A phenylalanine stands out in the patch of target that matters here: a broad, flat aromatic on a β-strand, with a cysteine two residues along. Around it lie aliphatic side chains, a few prolines, and both acids and bases, so a binder could meet grease and charge within a short distance. The protein is a bacterial D-tyrosyl-tRNA(Tyr) deacylase, an enzyme that clears D-tyrosine wrongly loaded onto tRNA. Everything below, structures and outcomes alike, was computed from a model's own judgement of the interface; nothing was measured.

Target sequence: MVLLLQRVLESKIFVDGKIFSNTGKGLLIFVCFKNEDLKKDIDFERVVKKVLNFRVFEDENKKFNRSIEDVKGEIMLVSQFTLASRNFDGNRPSFDDSLRFEDAKILFEKLYIKFSEKIKTQKGSFGDYMEVHLVNDGPATFILEF

The binder was a minibinder of 83 residues. Its edits were tried one step after another, each on the parent sequence, meaning the best design so far.

Starting binder: GRVRSNRDRSSALAAAERDGDDQKIYLLYEVDGEEWVLEVTLDPDGRVRVRVYNLDADDAEPAAAEDLPDDFPGGTIVVIRDN

Folding the sequences together gives this model.
């Protein structure tokens, strides 16, 4: 599992031109699943703990010494998955693509639930075309591989 | 181009796509009046590649995050692997 963390002052997800969800200060997180993630049990508790303890926010001396919990930040969780039908090759998506989509949706929802147990968390619309708008805090980008 | 202070904060757009079996995330942002793209690619084997483009450069060759262009306006890009 790969997480792309973007430090933000706010984020907004639009679907069909309407606001779907929004956050204030915190992290916008893109979730990318590897093929092996679809076949294995993921330690979601470990993933969440690592993100929440990650010191990516500046202290009084402008050093990265604060976690998202220290700054009382929020999380916007977005899956990297887009609708397969937008980039349709041939007449229809294959059966394997449909299974991967459903498995990734389940994993994404599990991750969302685990974050929500610990911190204020919003999410995008899995599988929909989303416009992701944000106000950068930095910018600062962090990539975590699990 | 216009320089933005920390208080003014640049607005940005993000996009995601699949390119074959690769997963891609793009962050498009403006710094110092120039548009930049941060491209993150995850291949099926779990390899992560980070590339940076200046969209206003005539001969923009992608740069790795480790080899950022001299005119890259700043910002923090960090790749961390969990062992």

At the outset the model could not settle on how this binder sat against the target, so no contact could be assigned to any of its side chains.

The first step joined A15→V, on the first strand, to T76→Q, on the fifth. One added a little greasy bulk, the other a longer polar side chain. In terms of binding the target, the pair presumably left the binder on par with the parent sequence, which was kept. The docking stayed unsettled, so there were no contacts to explain the result.

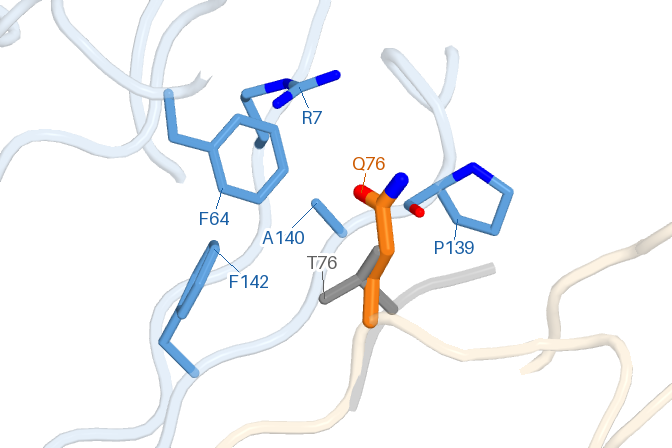
T76→Q, with the old side chain in gray, the new one in orange and target residues R7, F64, P139, A140 and F142 in blue. Each close-up shows one of several predicted models, with close polar atoms joined by dashes; a bond that most other predictions lack is treated as absent in the text.

Next came A16→N + K24→F, on strands one and two. The first replacement put a polar amide where a small methyl had been; the second traded a positive charge for an aromatic ring. Recognition of the target was predicted to be intact, no better and no worse, and the parent sequence stood. The position of the binder was still unclear, so neither change could be read chemically.

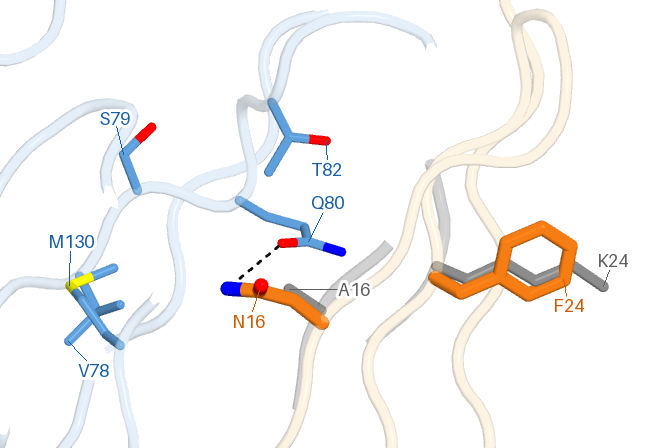
A16→N and K24→F, shown with target residues V78, S79, Q80, T82 and M130.

A12→G + R81→K followed. Glycine removed a methyl group from strand one, while lysine kept the positive charge on strand five. Judged against the parent sequence, the pair was expected to confer no change in binding, and it was not carried forward. Keeping the charge at 81 may have helped make that swap mild, though no reliable contacts were there to show it.

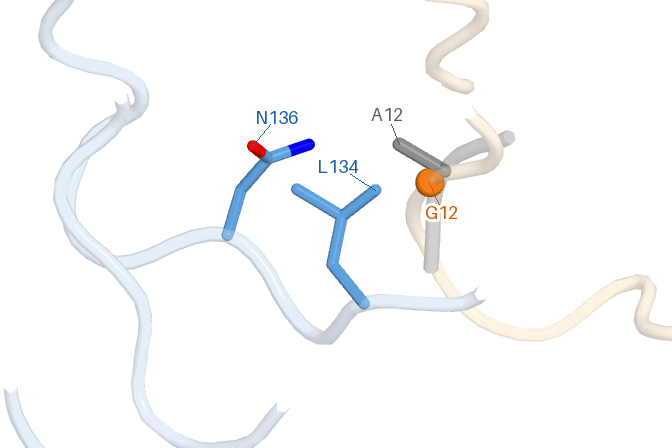
A12→G, shown with target residues L134 and N136.

The I25→N + T76→Y variant was also built from the parent sequence. It placed a polar amide on strand two, where a greasy isoleucine had been, and a large aromatic on strand five. Toward the target it was predicted to be the weaker binder, and it was dropped. With no dependable pose, the loss could not be assigned to either replacement.

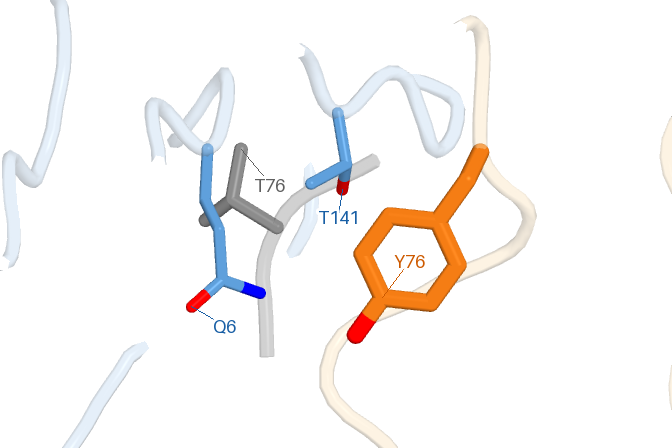
T76→Y, with the old binder laid onto the new pose and target residues Q6 and T141 drawn.

L13→G + A14→I changed two neighbors on strand one, stripping the side chain from one and enlarging the other. The annotation here would read: probably a worse binder. The parent sequence stayed. Glycine loosens a strand and isoleucine adds bulk, so either might have hurt, but the model gave no contacts to choose between them.

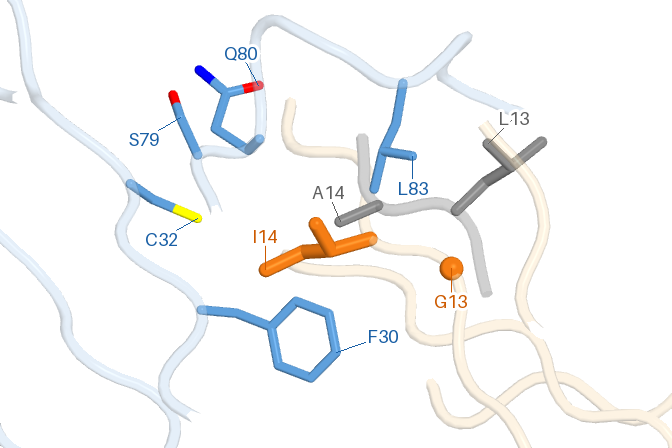
L13→G and A14→I, with the old binder laid onto the new pose and target residues F30, C32, S79, Q80 and L83 drawn.

R9→K + L13→I was a gentler pair. Lysine preserved the charge in the loop before strand one, and isoleucine preserved the greasy character at 13. In terms of binding, this presumably made the binder neither superior nor inferior to the parent sequence, which was retained. Such like-for-like swaps would be expected to change little, although the contacts remained unresolved.

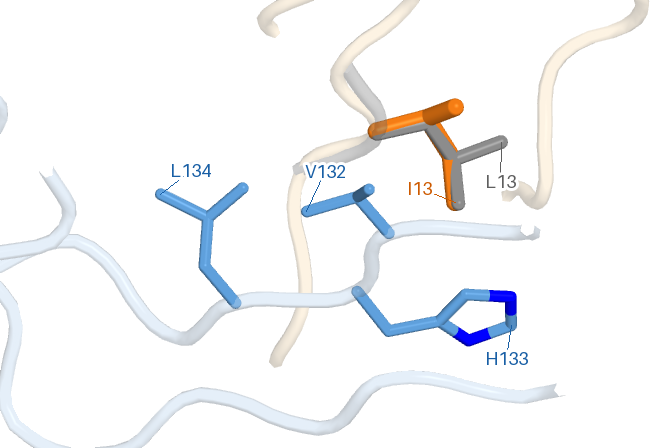
L13→I, shown with target residues V132, H133 and L134.

S11→N + A16→S made two small polar changes on strand one. In this variant, recognition of the target was predicted to be intact, and the parent sequence did not change. Position 16 had now taken asparagine and serine, each alongside another edit, without a predicted shift. What either residue faced was still unknown.

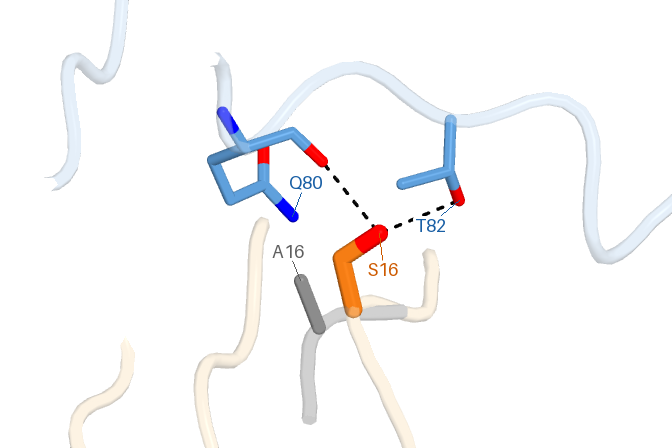
A16→S, shown with target residues Q80 and T82.

V48→M + T76→Y brought tyrosine back to position 76, this time beside a longer greasy side chain on strand four. Judged against the parent sequence, the pair was predicted to confer no change in binding, and it was set aside. That made tyrosine a less likely culprit in the earlier loss and cast more suspicion on I25→N, without proving it.

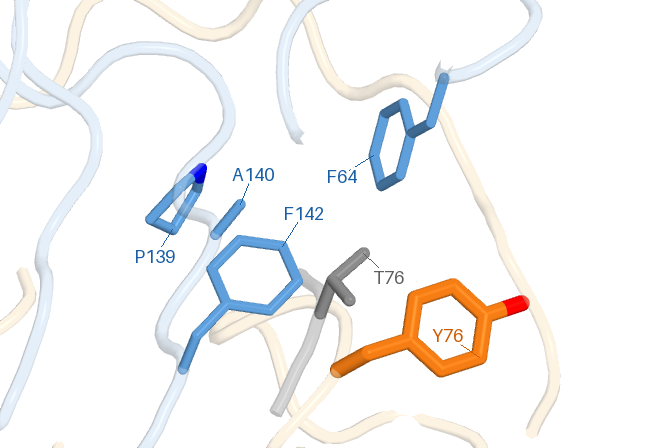
T76→Y, shown with target residues F64, P139, A140 and F142.

L13→T + P44→A exchanged a greasy residue on strand one for a smaller, partly polar one, and a rigid loop proline for alanine. Built from the parent sequence, this variant was predicted to be the stronger binder, and it became the new parent. The model now gave a usable pose: T13 rested against the target's H133, while A44 had no lasting contact. Threonine's modest size and polarity may suit a histidine neighbor, but the two edits were never separated.

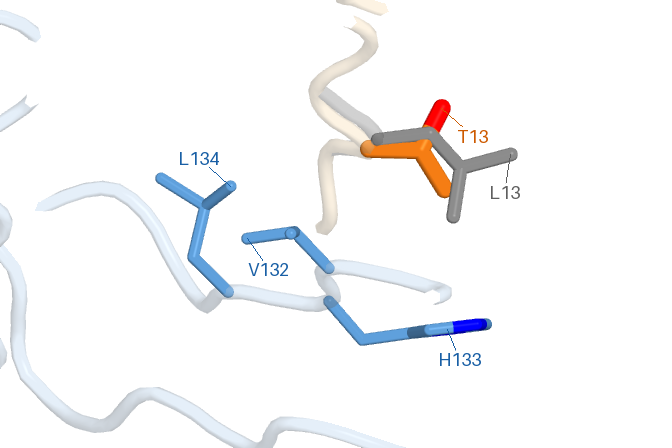
L13→T, shown with target residues V132, H133 and L134.

R9→P + A65→L altered two loop positions, neither of which had held a stable contact in the parent sequence. The annotation: probably a better binder. Both replacements were carried forward. P9 now grazed the target's N136, and L65 still met nothing consistently, so the contacts explained little of the gain.

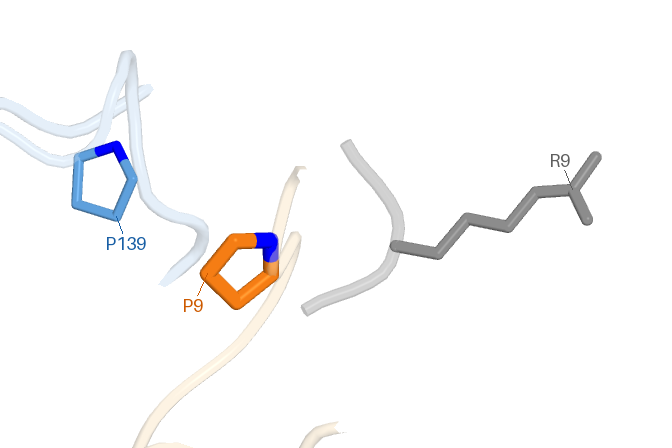
R9→P, with the old binder laid onto the new pose and target residue P139 drawn.

A16→R + R18→I came next on strand one. In the parent sequence, A16 lay against the target's Q80, and R18 sat near R100, a residue of the same charge. In terms of binding, the pair presumably made the binder far inferior, and it was rejected. R16 reached Q80 and F81, I18 found no stable partner, and nearby T13 and A14 lost their contacts with H133 and V132. A long charged side chain probably fitted poorly at 16, though the removal of R18 could have contributed.

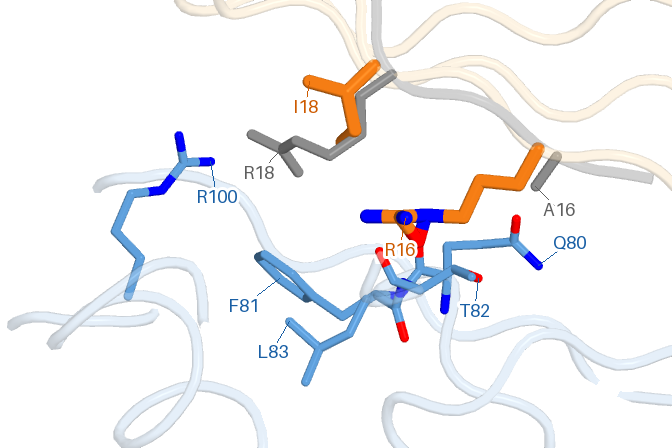
A16→R and R18→I, shown with target residues Q80, F81, T82, L83 and R100.

A16→L + V48→L put leucines on strands one and four. A16 had touched Q80, and V48 had packed against V2 and E145. Recognition was predicted to be better, and both leucines joined the parent sequence. L16 kept Q80 and added F30, the phenylalanine from the opening, while L48 shifted to I143. Greasy bulk against an aromatic is a plausible reason, with the credit shared between the edits.

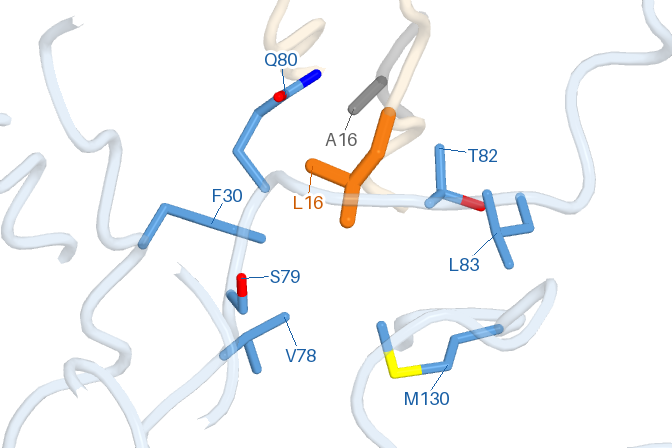
A16→L, shown with target residues F30, V78, S79, Q80, T82, L83 and M130.

V3→F + E17→R paired an N-terminal loop residue that had no lasting contact with a strand-one residue whose backbone hydrogen-bonded to Q80. Judged against the parent sequence, it was predicted to confer diminished binding, and it was discarded. F3 still touched nothing consistently and R17 kept the backbone bond. Contacts disappeared elsewhere, including Y29 with Q6 and D82 with K50, but why these edits caused that was unclear.

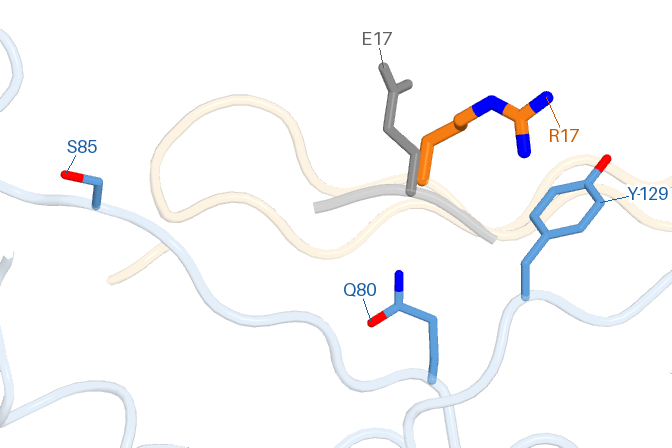
E17→R, shown with target residues Q80, S85 and Y129.

Y29→Q + R81→E targeted two working contacts. Y29 hydrogen-bonded to Q6 and packed on P139; R81 formed a salt bridge with the target's E145. The variant built from the parent sequence was predicted to be much the weaker binder, and it was not kept. Q29 held both old contacts and added N136, whereas E81 faced E145 with the same negative charge. That repulsion is the likelier cause, though the edits were not tested apart.

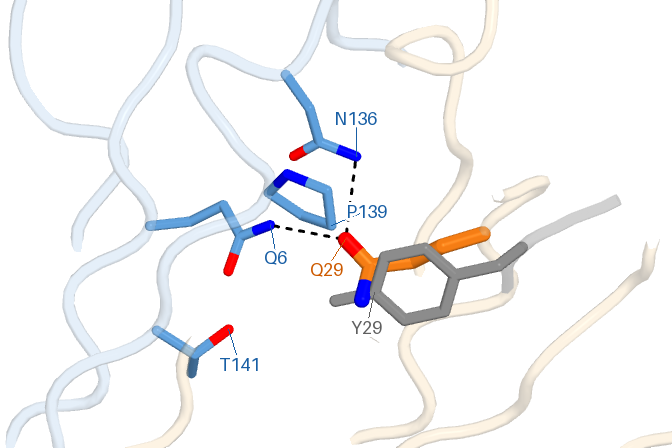
Y29→Q, shown with target residues Q6, N136, P139 and T141.

S11→R + A15→V returned to strand one. S11 had only skimmed L134 and V135, and A15 had no stable contact. The annotation: probably a better binder. Both replacements entered the parent sequence. R11 formed a salt bridge with E10 and packed on V135, while V15 still met nothing consistently. Opposite charges offer a simple explanation, with some doubt left by the second edit.

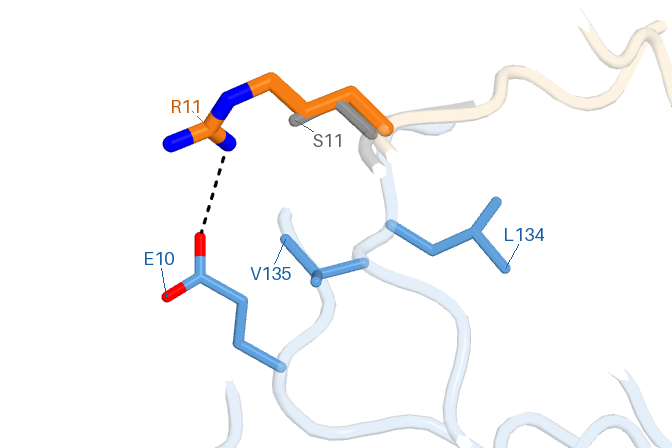
S11→R, shown with target residues E10, L134 and V135.

R11→S + L65→A restored the earlier residues at two positions. R11 held the bond to E10 and the packing on V135; L65 had no steady partner. In terms of binding, this presumably made the binder far inferior to the parent sequence, which was kept. S11 again skimmed L134 and V135, and the salt bridge was gone. Losing that charge pair is the likely reason, although L65→A came with it.

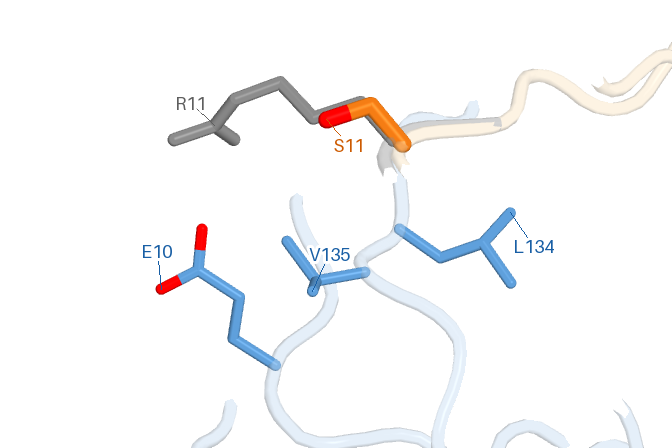
R11→S, shown with target residues E10, L134 and V135.

The overall best was therefore the S11→R + A15→V variant, predicted to be far better than the starting binder. It carried R9→P, S11→R, L13→T, A15→V, A16→L, P44→A, V48→L and A65→L.

Best binder: GRVRSNRDPSRATAVLERDGDDQKIYLLYEVDGEEWVLEVTLDADGRLRVRVYNLDADDAEPAALEDLPDDFPGGTIVVIRDN

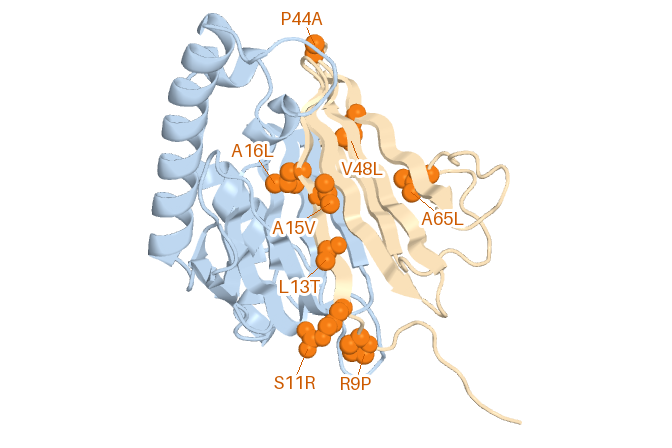
The whole final complex, with the target in pale blue, the binder in pale orange and the side chains that differ from the start as orange spheres.

What did this target want from a binder? The predictions favored two edge strands that paired with it through their backbones: strand one, where A12 and A14 met L134 and V132, and strand five, where residues 76 to 82 ran along P139 to E145. Between them, greasy side chains suited the greasy surface. L16 and I25 covered F30 and Q80, while V40, L48 and V79 gathered on I143. Small polar residues at 16 had looked neutral before the pose was clear, leucine accompanied a gain, and arginine accompanied a large loss.

Charge worked best when matched. The predictions favored a positive residue at 11 for E10 and at 81 near E145, R18 and D21 for D97 and R100, and D82 for R46 and K50. They advised against a negative charge at 81 and, more tentatively, against a polar residue at 25 or glycine at 13. Positions 15, 44 and 65 made no steady contact, so their part in the gains remained open.